# Nanobody mutations at the interface with an Acidimicrobiales single-stranded DNA-binding protein

The target was the single-stranded DNA-binding protein of an Acidimicrobiales bacterium.

Target sequence: MNVVVLHGTLSSDAVTRALPSGDRLVQLELTIREAGSPTASVPLAWIGAPARATSWLAGTELVVRGRVQRRFFRVSGTTSSRTEVVVEAAVPARQRARASALVRAASVVLADGSETDALEVR

Starting nanobody (VHH), numbered sequentially along the chain: DVQLQESGGGSVQAGGSLTLSCTASGLTVSTLSMGWYRQAPGKERELIATINRRGGTDYKDSVQGRFIITRDNTGDNTKSTVTLQMNRLKPEDTAVYYCNTVDPRTDTETWGQGTRVTVSS

Predicted complex (target, then binder):
Amino acid sequence: MNVVVLHGTLSSDAVTRALPSGDRLVQLELTIREAGSPTASVPLAWIGAPARATSWLAGTELVVRGRVQRRFFRVSGTTSSRTEVVVEAAVPARQRARASALVRAASVVLADGSETDALEVR
Amino acid sequence: DVQLQESGGGSVQAGGSLTLSCTASGLTVSTLSMGWYRQAPGKERELIATINRRGGTDYKDSVQGRFIITRDNTGDNTKSTVTLQMNRLKPEDTAVYYCNTVDPRTDTETWGQGTRVTVSS
Repeated sequence: MNVVVLHGTLSSDAVTRALPSGDRLVQLELTIREAGSPTASVPLAWIGAPARATSWLAGTELVVRGRVQRRFFRVSGTTSSRTEVVVEAAVPARQRARASALVRAASVVLADGSETDALEVR
Repeated sequence: DVQLQESGGGSVQAGGSLTLSCTASGLTVSTLSMGWYRQAPGKERELIATINRRGGTDYKDSVQGRFIITRDNTGDNTKSTVTLQMNRLKPEDTAVYYCNTVDPRTDTETWGQGTRVTVSS
């Protein structure tokens, strides 16, 4: 099970990239502030993002569901990595019904996953 | 509502150049990201170039270095013209080219009607 739910504010405008496949990638920088904690910055990657995400501006408040992924790549012969959240769904937080539905969908994923793995030891 | 008008298509010999234009009209269109897509016969529509409100650009690898996207906005922010300069054209660039944007208030995608580019060998 790999599920992340985030609520935060964009620190910069959405960045759109044209992938070699011709698909749209939208990259986002989400700032999360919680009382009593340092500010967290989370890079988001949304492959196949809907067009609405391409115009999101700095200051936009989002609710995001996705997966944590660590990518490995080579830079000048050295292996490097980058940890990011791969977006599955994201909506502006002001759209309260959509935001609530997004969070509920994450809970359903957890419930399904836990019931299946109990059965087969041989 | 955001409206788009495309122009500049046509036929050219391989190695030639064409300039496509897309004018967006509407309230605060200067703040919108805009993109160029193309659809070759029998193929899916593909994103080839984008430009954001600050002039930041990105290109599909197959057009990088040959195509240049630029943007010019009116001072009152009600018109934005995005230009695609296409250099060293190849027969593989033959397609219908579309400009695209999204109205962030409605999340509605807006497409141009398409302009045909034909590159003959």

All structures and effects on binding described here were computed, and none was measured in an experiment.

## The CDR loops at the target's strand and helix

In round 1, the binder mutation T50D was predicted to impair engagement with the target severely. T50, in CDR2, had packed against T16 on a target strand, and the aspartate variant gave no reliable model of the complex. A carboxylate is costly to strip of water and was probably ill suited to this close contact. The starting design remained the reference, the best design so far.

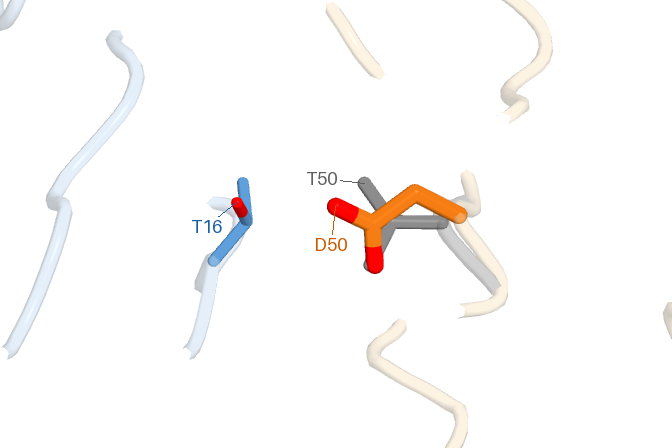
T50D near target T16, with the variant overlaid on the reference pose, the old side chain in gray, the new one in orange and target residues in blue. These views use one predicted model apiece and draw its polar contacts as dashes; the text follows the consensus of the predictions, so the two can differ.

Round 2 tested P104R, and the variant was expected to bind far more weakly. P104, in CDR3, had rested against S55 of the target helix, whereas the arginine variant could not be placed with confidence. Exchanging a compact, rigid ring for a long cation may have both loosened the loop and disturbed that fit. The mutation was dropped.

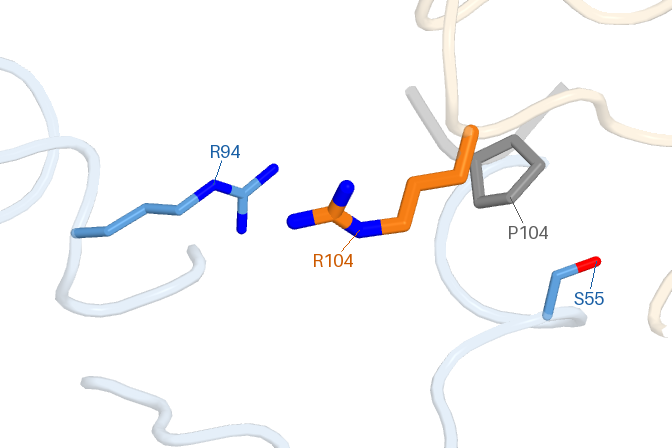
P104R overlaid on the reference pose, with target S55 and R94.

Relative to the reference, S33I/D107N in round 3 had much poorer predicted binding. In the binder, S33 of CDR1 had only grazed target T54 and S55, while D107 of CDR3 had packed against target R52. The pair added bulk beside the helix and removed a negative charge near an arginine, but without a dependable model the two effects could not be separated. Neither mutation was kept.

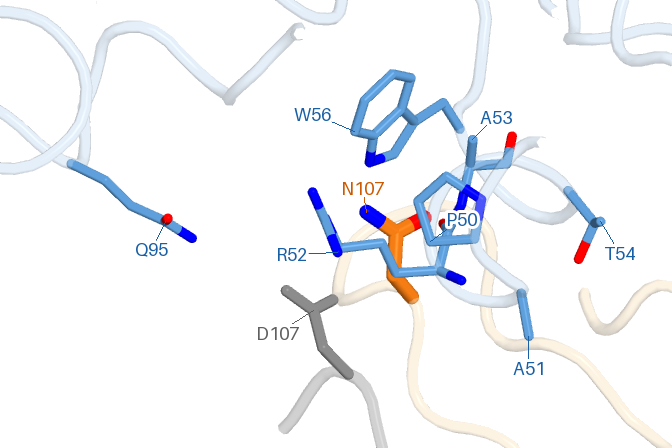
D107N overlaid on the reference pose, with target R52 and neighbors including A51, T54 and Q95.

With T50L/Y59R in round 4, the binder's engagement was predicted to be impaired. L50 retained the contact with target T16 and also reached R17, while binder position 59 only brushed target A18 as either tyrosine or arginine. Binder S33 gained a hydrogen bond to target T54, and binder R53 packed against target S55 and hydrogen bonded to its backbone. However, two salt bridges disappeared, from binder R53 to target D13 and from binder D58 to target R17. Those losses may have outweighed the gains, although neither mutation could be blamed individually. The reference was unchanged.

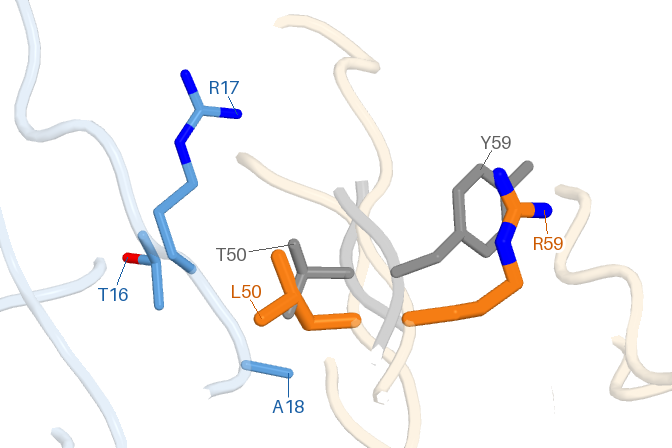
T50L/Y59R with target T16, R17 and A18.

The V102S variant of round 5 was computed to bind much less well. V102, in CDR3, had packed on A51 of the target helix, and no convincing complex emerged with serine. A small polar side chain presumably covered the alanine's methyl group poorly, so valine was retained.

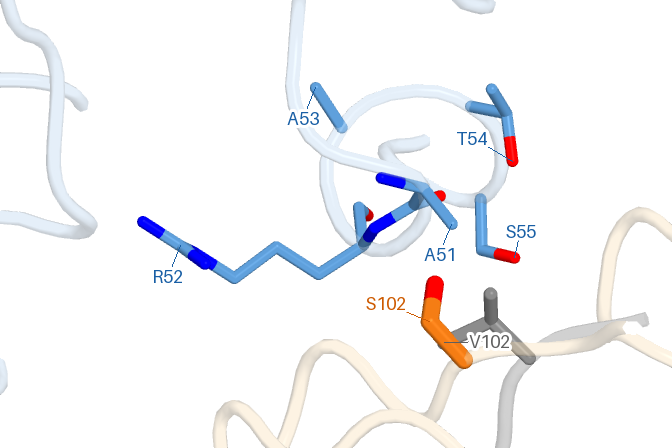
V102S beside the target segment from A51 to S55.

## CDR2 and the charged contacts

Compared with the reference, T50F/R53I in round 6 was predicted to bind better. F50 packed against both target T16 and target T54, spanning the strand and the helix. I53 kept the contact that arginine had made with target L57 but gave up the salt bridge to D13. Elsewhere, binder S33 hydrogen bonded to target S55, and binder E46 and R54 gained packing against target G22 and D13, respectively. Broader nonpolar contact plausibly compensated for the lost ion pair, though this round alone could not divide the credit. The double mutant became the reference.

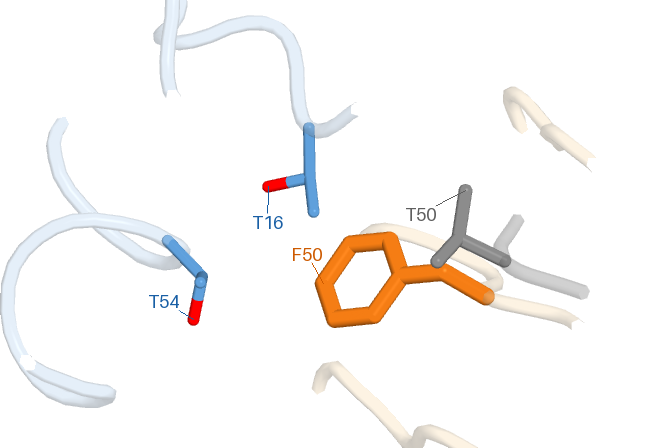
T50F with target T16 and T54.

Introducing D58F in round 7 was expected to weaken engagement sharply. D58, in CDR2, had packed against target R17, formed a salt bridge with it and hydrogen bonded to the backbone of target A18. Phenylalanine can make neither polar interaction, which probably explained why the variant had no well-defined binding mode. It was discarded.

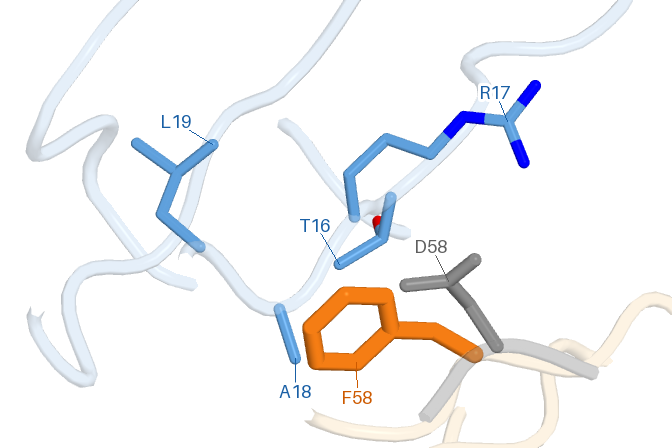
D58F overlaid on the reference pose, with target T16, R17, A18 and L19.

Round 8 examined D107N alone, and this variant was predicted to bind far worse. N107 still packed against target R52, as aspartate had, so the contacts did not explain the loss. Because the two side chains are similar in size, weaker electrostatic attraction to the arginine was a reasonable inference. D107 stayed in place.

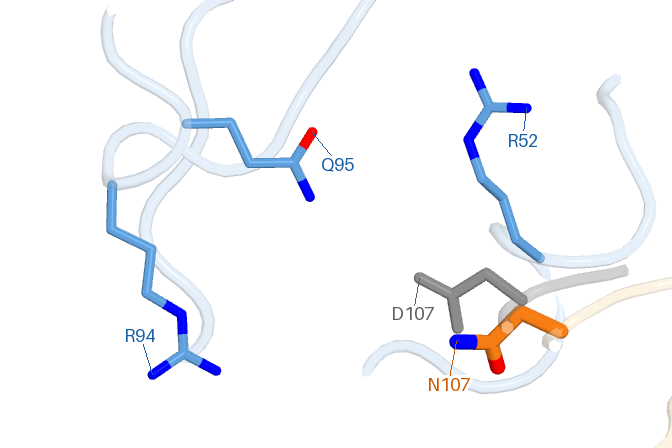
D107N with target R52, R94 and Q95.

Against the reference, N52K/R54H in round 9 showed a large fall in computed binding. Binder N52 had made only marginal contact with target A14, while binder R54 had packed against target D13 and formed a salt bridge with it. The variant yielded no trustworthy complex. The longer lysine or the histidine ring might have fitted poorly here, but the paired change left the cause unresolved, and both were set aside.

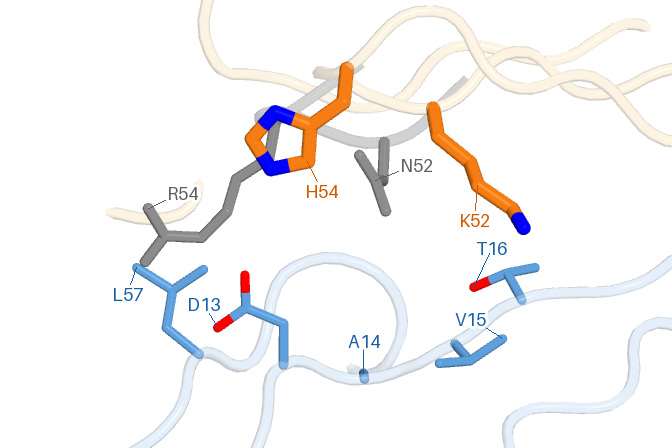
N52K/R54H with target D13, A14, V15, T16 and L57.

When the binder took on the reversion F50T in round 10, its predicted engagement was greatly impaired. The ring that had contacted target T16 and T54 was gone, and the complex could no longer be modelled with confidence. This single change showed that F50 mattered in the presence of I53, and suggested that R53I alone had not produced the gain in round 6. F50 was retained.

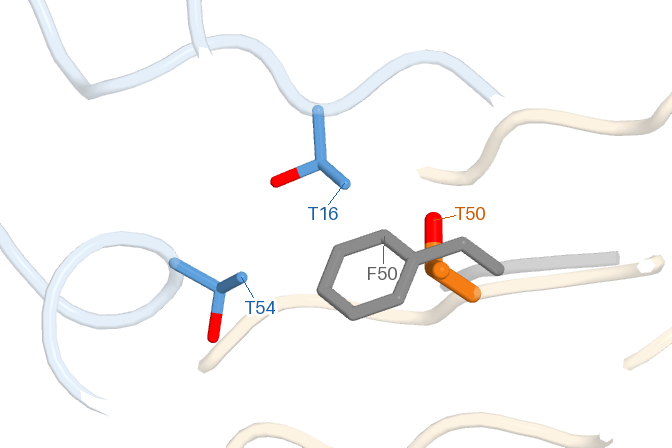
F50T with target T16 and T54.

## The target helix and the loop around D13

The S33M variant in round 11 was expected to bind much more weakly. Binder S33 had hydrogen bonded to target S55, and the methionine variant found no reliable placement. Together with the S33I-containing variant of round 3, this suggested that the position suited a small polar residue better than a larger hydrophobic one. The reference kept its serine.

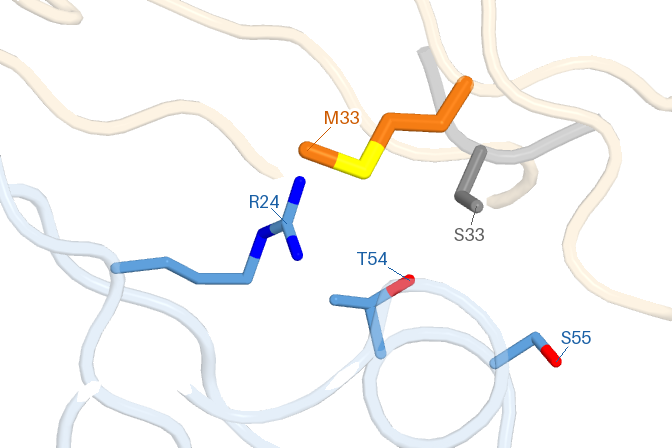
S33M with target R24, T54 and S55.

Relative to the reference, V102F in round 12 had better predicted binding. Valine had packed on target A51 and R52, and phenylalanine extended that coverage to S55. Binder I53 and P104 also gained packing against target S55. The improvement came despite the loss of three contacts: binder S33's hydrogen bond to target S55, binder D107's packing on target R52, and binder E109's salt bridge to target R24. The order of serine, valine and phenylalanine was consistent with a helix surface that rewarded greater nonpolar coverage. V102F was carried forward.

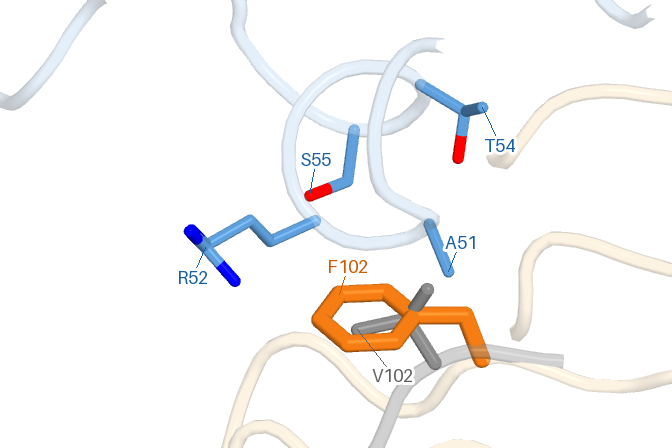
V102F with target A51, R52, T54 and S55.

With R54N in round 13, engagement was predicted to be enhanced. Binder R54 had packed against target D13 and L57 and formed a salt bridge with D13, whereas asparagine scarcely reached D13. The only gain elsewhere was packing of binder K60 on target G22, so the contacts offered little explanation. An exposed salt bridge can contribute little once desolvation and side-chain ordering are paid for, which may have applied here. R54N joined the reference.

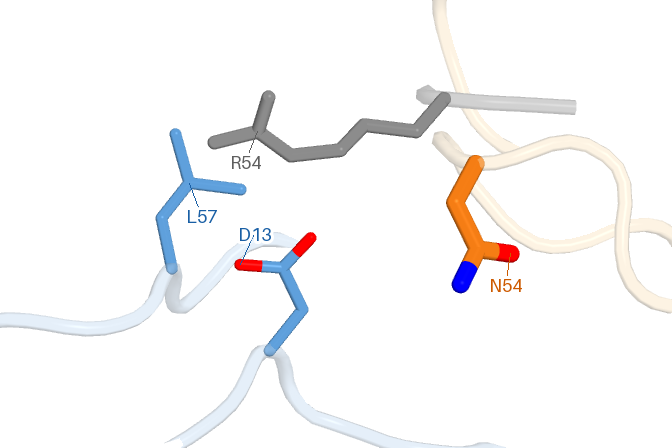
R54N with target D13 and L57.

Round 14 tested E109D, and the variant was computed to bind far less well. E109, in CDR3, had packed against target A51, and no confident complex was obtained with aspartate. The mutation preserved the charge but removed one methylene group, pointing to reach or packing as the likely requirement. Glutamate was kept.

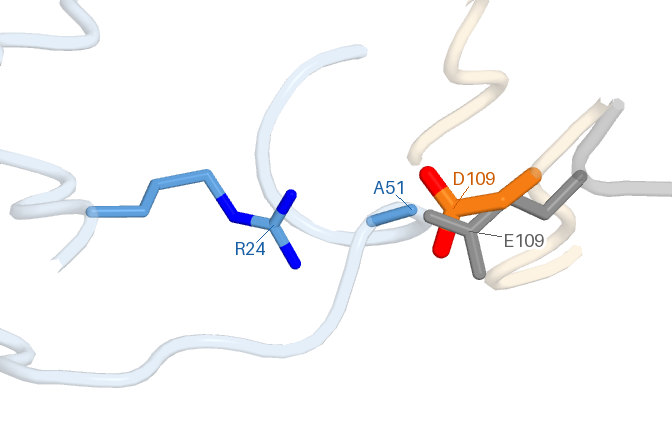
E109D overlaid on the reference pose, with target R24 and A51.

Compared with the reference, D58I/D107N in round 15 was predicted to bind much worse. Binder D58 had maintained its packing and salt bridge with target R17 and its hydrogen bond to the A18 backbone, and binder D107 now formed a salt bridge with target R52. The variant lacked both carboxylates and gave no dependable model. Their contributions could not be separated, but the outcome agreed with the single mutations of rounds 7 and 8. The pair was not adopted.

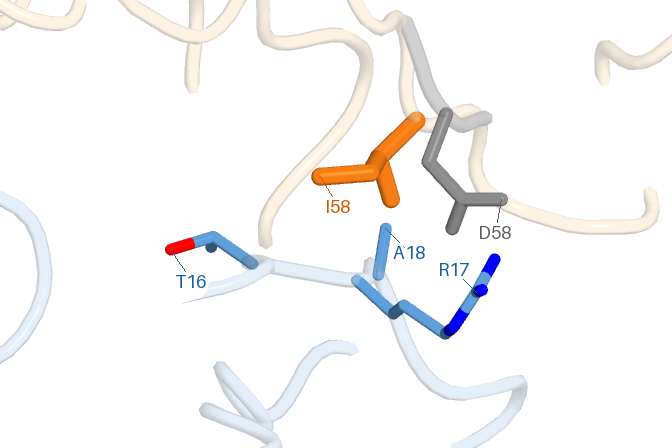
D58I overlaid on the reference pose, with target T16, R17 and A18.

## The assembled interface

The best design was the round 13 variant, carrying T50F/R53I/R54N/V102F. Its interface was modelled with confidence, and its predicted binding was far better than that of the starting nanobody.

Final sequence: DVQLQESGGGSVQAGGSLTLSCTASGLTVSTLSMGWYRQAPGKERELIAFININGGTDYKDSVQGRFIITRDNTGDNTKSTVTLQMNRLKPEDTAVYYCNTFDPRTDTETWGQGTRVTVSS

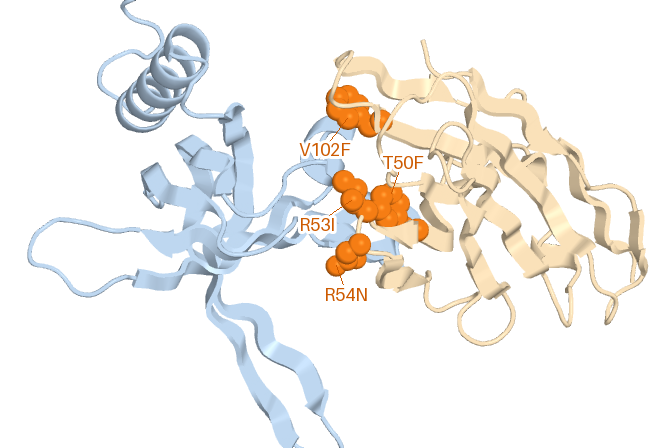
The whole final complex, with the target in pale blue, the binder in pale orange and side chains that differ from the start as orange spheres.

The predictions favored aromatic side chains at two binder positions: F50 between target T16 and T54, and F102 across target A51, R52 and S55. Binder I53 and P104 added nonpolar packing on S55. Acidic residues were favored opposite two target arginines, with D58 pairing with R17 and D107 with R52. Position 109 preferred the length of glutamate beside target A51, and position 33 a small hydroxyl-bearing residue, which in the final model hydrogen bonded to target T54. Salt bridges to target D13 appeared dispensable, and asparagine was preferred to arginine at binder position 54.

Several other contacts supported the modelled interface without being tested by single mutations. Binder Y37 hydrogen bonded to target R24, and binder N52 to the backbone of target T16. Binder L47 packed on target A18 and R24 and shared a backbone hydrogen bond with G22, while binder E46 and K60 lay against the target's P20–G22 turn.

The predictions argued against small polar residues at binder positions 50 and 102, loss of the negative charge at 58 or 107, a bulky hydrophobic residue at 33, arginine at 104 and a shortened side chain at 109.